# Antibody variants against an ABM domain-containing protein

The target is an ABM domain-containing protein: MLTRVVRMTFQEDKVEEFLENFHANKEKIRNFPGCHHLELWQDENFKNIFMTYSFWDDEAALNQYRDSELFKSVWAVTKPLFAEKPSAFSAKKMVELP

The starting antibody Fv, numbered sequentially along each chain: VH: QVQLVQSGAEVKKPGASVKVSCKASGYIFTIYGIHWVRQAPGQGLEWMGRIFIENDWPKYAPRLQDRVTMTRDTSTSTVYMELSSLRSEDTAVYYCARIVFLPPLGEDVWGQGTTVTVSS VL: DVVMTQSPLSLPVTLGQPASISCKSSQSLLNNGGDNDLNWFQQRPGQSPRRLIYKASNRFSGVPDRFSGSGSGTDFTLKISRVEAEDVGVYYCMQMLKFPYTFGQGTRLEIK

Folding the sequences together gives this model.
Amino acid sequence: MLTRVVRMTFQEDKVEEFLENFHANKEKIRNFPGCHHLELWQDENFKNIFMTYSFWDDEAALNQYRDSELFKSVWAVTKPLFAEKPSAFSAKKMVELP
Amino acid sequence: QVQLVQSGAEVKKPGASVKVSCKASGYIFTIYGIHWVRQAPGQGLEWMGRIFIENDWPKYAPRLQDRVTMTRDTSTSTVYMELSSLRSEDTAVYYCARIVFLPPLGEDVWGQGTTVTVSS
Amino acid sequence: DVVMTQSPLSLPVTLGQPASISCKSSQSLLNNGGDNDLNWFQQRPGQSPRRLIYKASNRFSGVPDRFSGSGSGTDFTLKISRVEAEDVGVYYCMQMLKFPYTFGQGTRLEIK
Repeated sequence: MLTRVVRMTFQEDKVEEFLENFHANKEKIRNFPGCHHLELWQDENFKNIFMTYSFWDDEAALNQYRDSELFKSVWAVTKPLFAEKPSAFSAKKMVELP
Repeated sequence: QVQLVQSGAEVKKPGASVKVSCKASGYIFTIYGIHWVRQAPGQGLEWMGRIFIENDWPKYAPRLQDRVTMTRDTSTSTVYMELSSLRSEDTAVYYCARIVFLPPLGEDVWGQGTTVTVSS
Repeated sequence: DVVMTQSPLSLPVTLGQPASISCKSSQSLLNNGGDNDLNWFQQRPGQSPRRLIYKASNRFSGVPDRFSGSGSGTDFTLKISRVEAEDVGVYYCMQMLKFPYTFGQGTRLEIK
């Protein structure tokens, strides 16, 4: 199971457009083959900073999503809304406590 | 059907406050923001601000930010706009609107308007 | 604030003739995606406003094709190719590039 985190900083007056696009596509992303979990986080202090937190079967499953028409269409709308270049990383869960 | 239904007309004295309600139906209330626009008699449109419902994040026009408060109640799918320290120039029709930023994904919806009259 | 300036403010038109409304912004409305965040609204007498055009030139569903928008940067135009009786009302341009969102003064279209 691969964990993917994407951190995005939006132009302050473009947050509404980002959220509309996310809500329109969130079920499609969540149901994409190999996706097991999807969350959207907002920074507590900076209302224009958001993170997605998702689980994928493996790196191959994530890359299939990133190469998909779904991702390309979502990203084409999302990318112009950034105030800064986004950051992203993938991780393996080493420990989980109850 | 998608609707925004506003509270009825109000008559207020200078210095009072008014709170206008806007009840949403026919769509998922938390997904969109609600904008408030007012129109003084015989005048143009003025954007007052908006509130994002899901994260309770208002943004106000600077001219009004000291007097306007926008809130929401997700249990009743209702947005409120409160304007304090009323003046005669606040006499207007007040509209709530769902304004879609990605129009291919949906349509705008406007409330019917609420007339607020401020007179001594 | 971005100032939106419309001309003319009053536009008497003969039925079936074209109409043209100008809108100028105090700064460019071009966003990072290469679109102009300029909208056109119609307000018929006694009604709430209705958006006709988004991103300078795109019609909303249900808006007749006699309405067209054009322009870029700071200069925008709404055209009605053949004015009909139902087109009477006030037309507003509105920028949605940055807060506070702002409208033009409005153009009153009347049949003469």

All structures and outcomes here come from computed predictions of the interface, not from measurements.

## The CDR3 loops and target E16 to N21

The first candidate carries light Y101K, in CDR-L3, and is predicted to bind about as well as the starting design, which remains the reference. The tyrosine has no stable partner on the target, whereas lysine forms a salt bridge with target E16. The cost of taking both charges out of water may cancel their attraction.

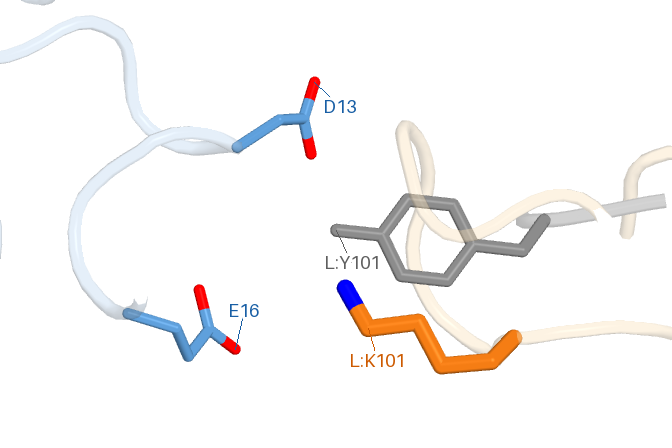
Light Y101K, with the old side chain in gray, the new one in orange, and target D13 and E16 in blue. In every panel, a dashed line is a polar contact in that particular model; the description keeps to bonds found in a majority of the models.

The heavy L102R candidate, edited in CDR-H3, keeps its predicted affinity. Leucine lies against target E17, N21 and V77, and arginine retains only N21 of these. Both hydrogen-bond to target E20 through their backbone, which may matter more than the side chain. The reference stays, as after any tie.

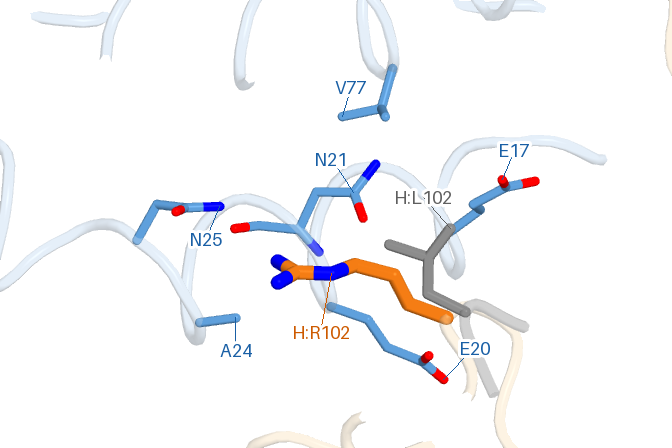
Heavy L102R with target E17, E20, N21, A24, N25 and V77.

As for heavy F101M, next door, the antibody ends up binding better in the model. Like phenylalanine, methionine rests on target E16, E17 and E20 and bonds to E20 through its backbone. The backbone of heavy G33 also gains a hydrogen bond to target E16, so the flexible side chain may let nearby loops settle. This candidate becomes the reference.

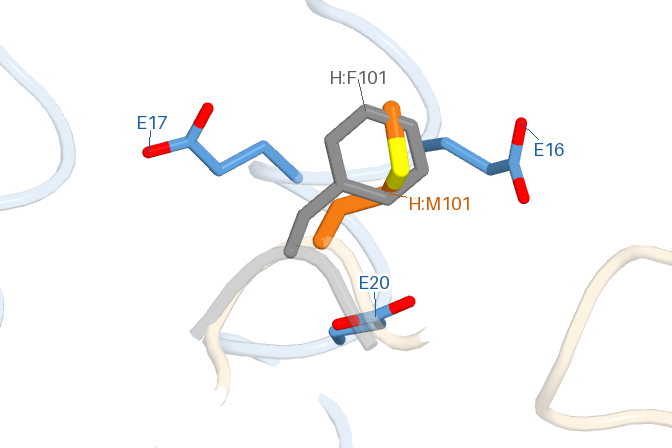
Heavy F101M with target E16, E17 and E20.

## CDR-L1 near target P80, and CDR-H3 on the acidic helix

When it comes to light N32T, in CDR-L1, predicted binding gets worse. In the reference, asparagine leans on target P80, while threonine hydrogen-bonds to target Q11 and the backbone of P80. These contacts look favorable and do not explain the loss.

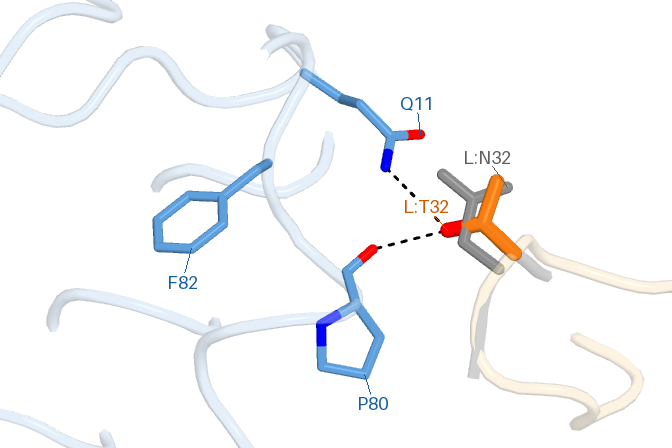
Light N32T with target Q11, P80 and F82.

Against the reference, heavy M101R is predicted to be the weaker binder. Arginine keeps methionine's contacts and adds salt bridges to target E16 and E17, but the antibody shifts. Heavy E54 gains a salt bridge to target K26, while hydrogen bonds from heavy G33, E54 and N55 to target E16, H23 and Q42, respectively, disappear. Matching the local charge seems to cost fit elsewhere.

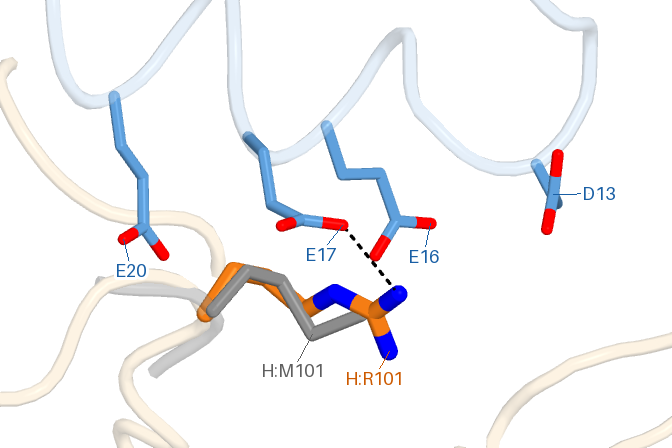
Heavy M101R with target D13, E16, E17 and E20.

The light G33F candidate loses a great deal of predicted affinity. This CDR-L1 glycine only grazes target P80, and with phenylalanine the antibody cannot be placed reliably on the target. There are no new contacts to interpret, though the loop may need glycine's small size or backbone freedom.

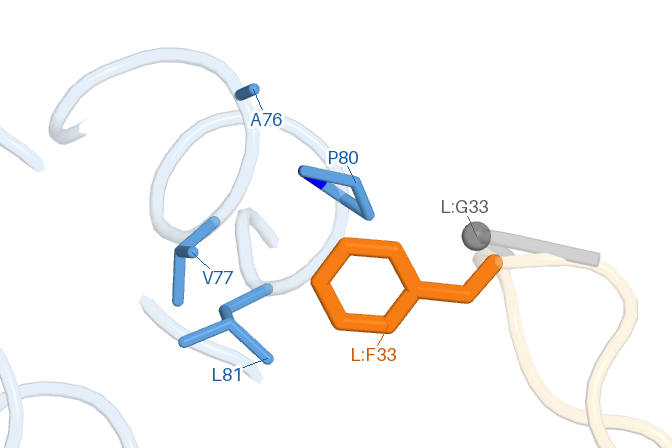
Light G33F with target A76, V77, P80 and L81.

## The heavy loops around target V15 and E16

With heavy F52I, in CDR-H2, the antibody ends up binding far better in the model. Phenylalanine sits against target E16 and L19, and isoleucine against V15 and E16. Elsewhere, the heavy N55 backbone bonds to target K47, light Y101 bonds to the target D13 backbone, and heavy L105 reaches target E20.

The bond from heavy G33 to target E16 is lost, as is the salt bridge from light K55 to target E17. The compact, branched side chain probably seats the antibody well enough to outweigh both. This candidate is the new reference.

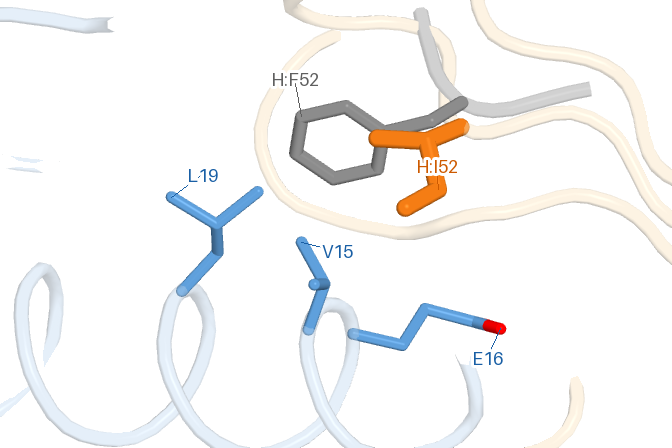
Heavy F52I with target V15, E16 and L19.

With heavy M101F, which restores the starting residue, predicted binding stays where it was. The ring keeps the packing against target E16 and E17 and the backbone bond to E20, though it no longer rests on E20. Methionine's earlier advantage thus appears to depend on its surroundings. The reference keeps methionine.

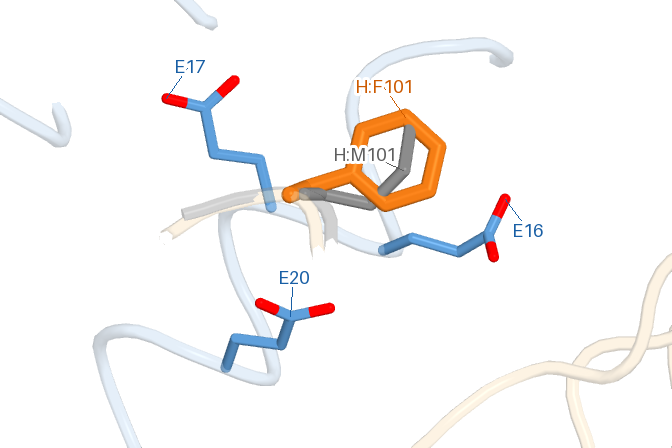
Heavy M101F with target E16, E17 and E20.

## CDR-L3 and target D13

Compared with the reference, light F99L is expected to be an equally good binder. Leucine lies against target D13 just as phenylalanine does, suggesting that this contact needs no aromatic ring.

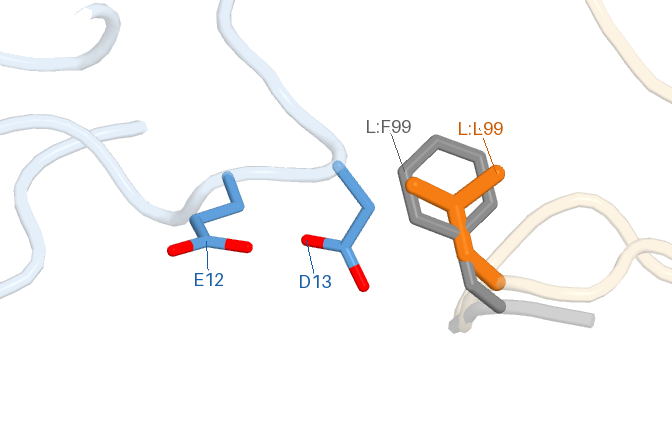
Light F99L with target E12 and D13.

The light F99H candidate holds its computed affinity. Histidine still touches target D13 and adds a hydrogen bond to it from its backbone, without evident benefit. The position seems to accept polar and nonpolar side chains alike, and phenylalanine stays.

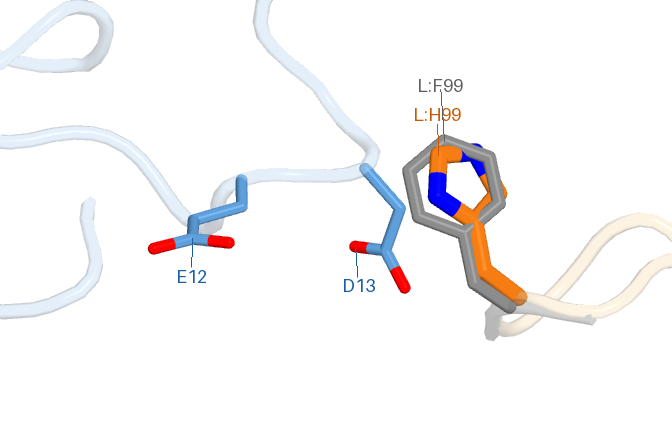
Light F99H with target E12 and D13.

## CDR-H2 and target Q42

As for heavy N55I, the antibody is predicted to bind better. Asparagine touches and hydrogen-bonds to target Q42, on a strand. Isoleucine gives up that bond, keeps the Q42 packing and the backbone bond to target K47, and reaches target L19. Covering this leucine, which heavy position 52 no longer touches, plausibly repays both the bond and a lost contact between heavy L102 and target E17. The edit joins the reference.

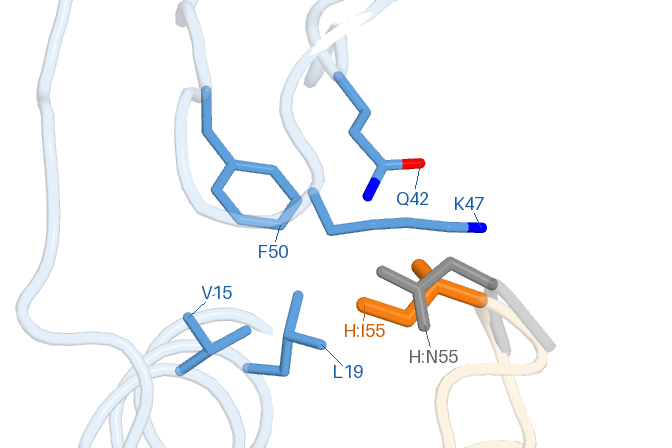
Heavy N55I with target V15, L19, Q42, K47 and F50.

## The surfaces around target P80 and E20

When light G33F is made on this reference, modelled binding gets worse. The ring now presses on target P80, which glycine hardly reaches, and heavy L102 regains target E17. Added contact does not account for the loss, but a penalty in both backgrounds suggests that the loop prefers glycine.

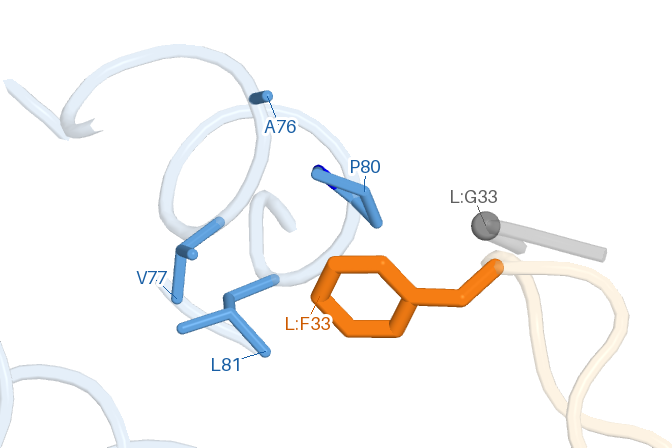
Light G33F with target A76, V77, P80 and L81.

Next to the reference, heavy Y32F, in CDR-H1, is predicted to bind about equally well. Either ring lies against target E20, so the tyrosine hydroxyl appears to contribute little. The edit is not carried forward.

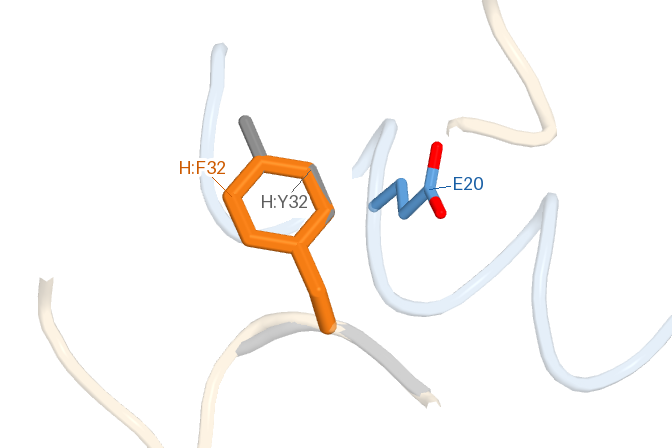
Heavy Y32F with target E20.

The heavy L102T candidate keeps its expected affinity. Threonine trades leucine's contacts with target N21 and V77 for packing and a side-chain hydrogen bond at target E20, while heavy L105 loses target E20 and A24. The backbone bond to target E20 survives, as it does with arginine, which may explain the tolerance. Leucine stays.

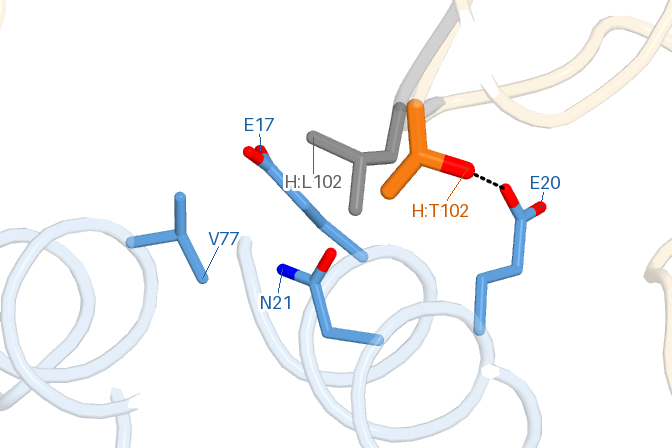
Heavy L102T with target E17, E20, N21 and V77.

With light N32R, the modelled antibody ends up binding about as well as before. Asparagine here touches target P80 and bonds to its backbone, whereas arginine lies along target Q11 and P80 and bonds to the F82 backbone. The exchange looks even, and the reference is unchanged. Both residues pack against target P80, which threonine does not, a possible clue to that earlier loss.

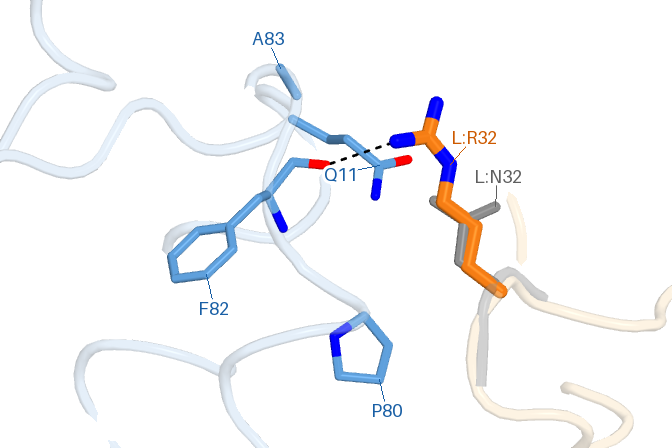
Light N32R with target Q11, P80, F82 and A83.

When it comes to heavy M101T, predicted binding weakens. Threonine keeps the packing against target E16 and E17 and the backbone bond to E20, and adds hydrogen bonds to E20 and the E17 backbone. It stops resting on target E20, but so does phenylalanine in heavy M101F, without penalty. More likely, a short polar side chain covers this helix less well.

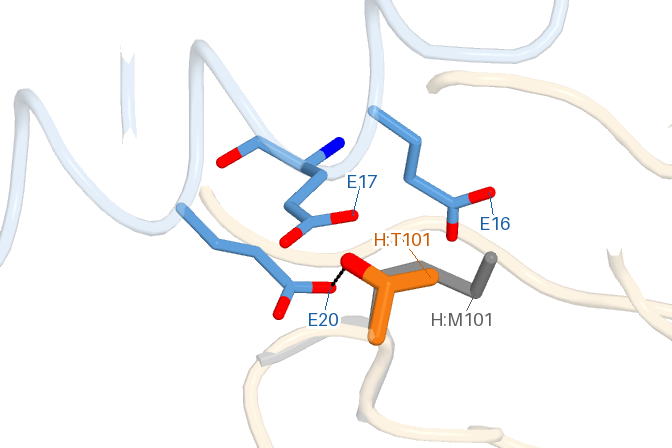
Heavy M101T with target E16, E17 and E20.

## The whole interface

The best design carries heavy F52I, N55I and F101M. Its interface is modelled with confidence, and it is predicted to bind far better than the start.

Its sequence: VH: QVQLVQSGAEVKKPGASVKVSCKASGYIFTIYGIHWVRQAPGQGLEWMGRIIIEIDWPKYAPRLQDRVTMTRDTSTSTVYMELSSLRSEDTAVYYCARIVMLPPLGEDVWGQGTTVTVSS VL: DVVMTQSPLSLPVTLGQPASISCKSSQSLLNNGGDNDLNWFQQRPGQSPRRLIYKASNRFSGVPDRFSGSGSGTDFTLKISRVEAEDVGVYYCMQMLKFPYTFGQGTRLEIK

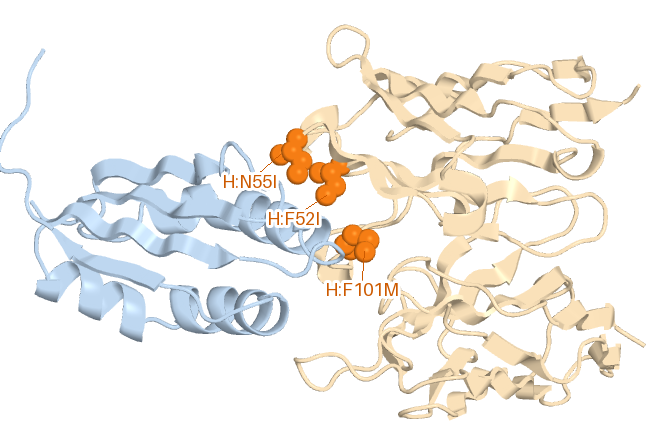
The final complex, with the target in pale blue, the antibody in pale orange, and side chains that differ from the start as orange spheres.

The predictions favor nonpolar heavy-chain side chains against the target helix around V15 to E20, acidic though it is. Isoleucine suits heavy 52, against target V15 and E16, and heavy 55, against target L19 and Q42. Heavy 101 does best with methionine, or equally with phenylalanine once heavy I52 is present. Backbone bonds from heavy 101 and 102 hold target E20. Salt bridges join heavy R50, heavy K59 and light D37 to target E16, E12 and K14, respectively, although no candidate tests them.

Heavy 32 and 102 and light 99 and 101 tolerate the edits tried, and light 32 accepts asparagine or arginine. The predictions disfavor arginine or threonine at heavy 101, threonine at light 32, and phenylalanine in place of light G33. Overall, they favor well-fitting hydrophobic packing over simply adding salt bridges or hydrogen bonds.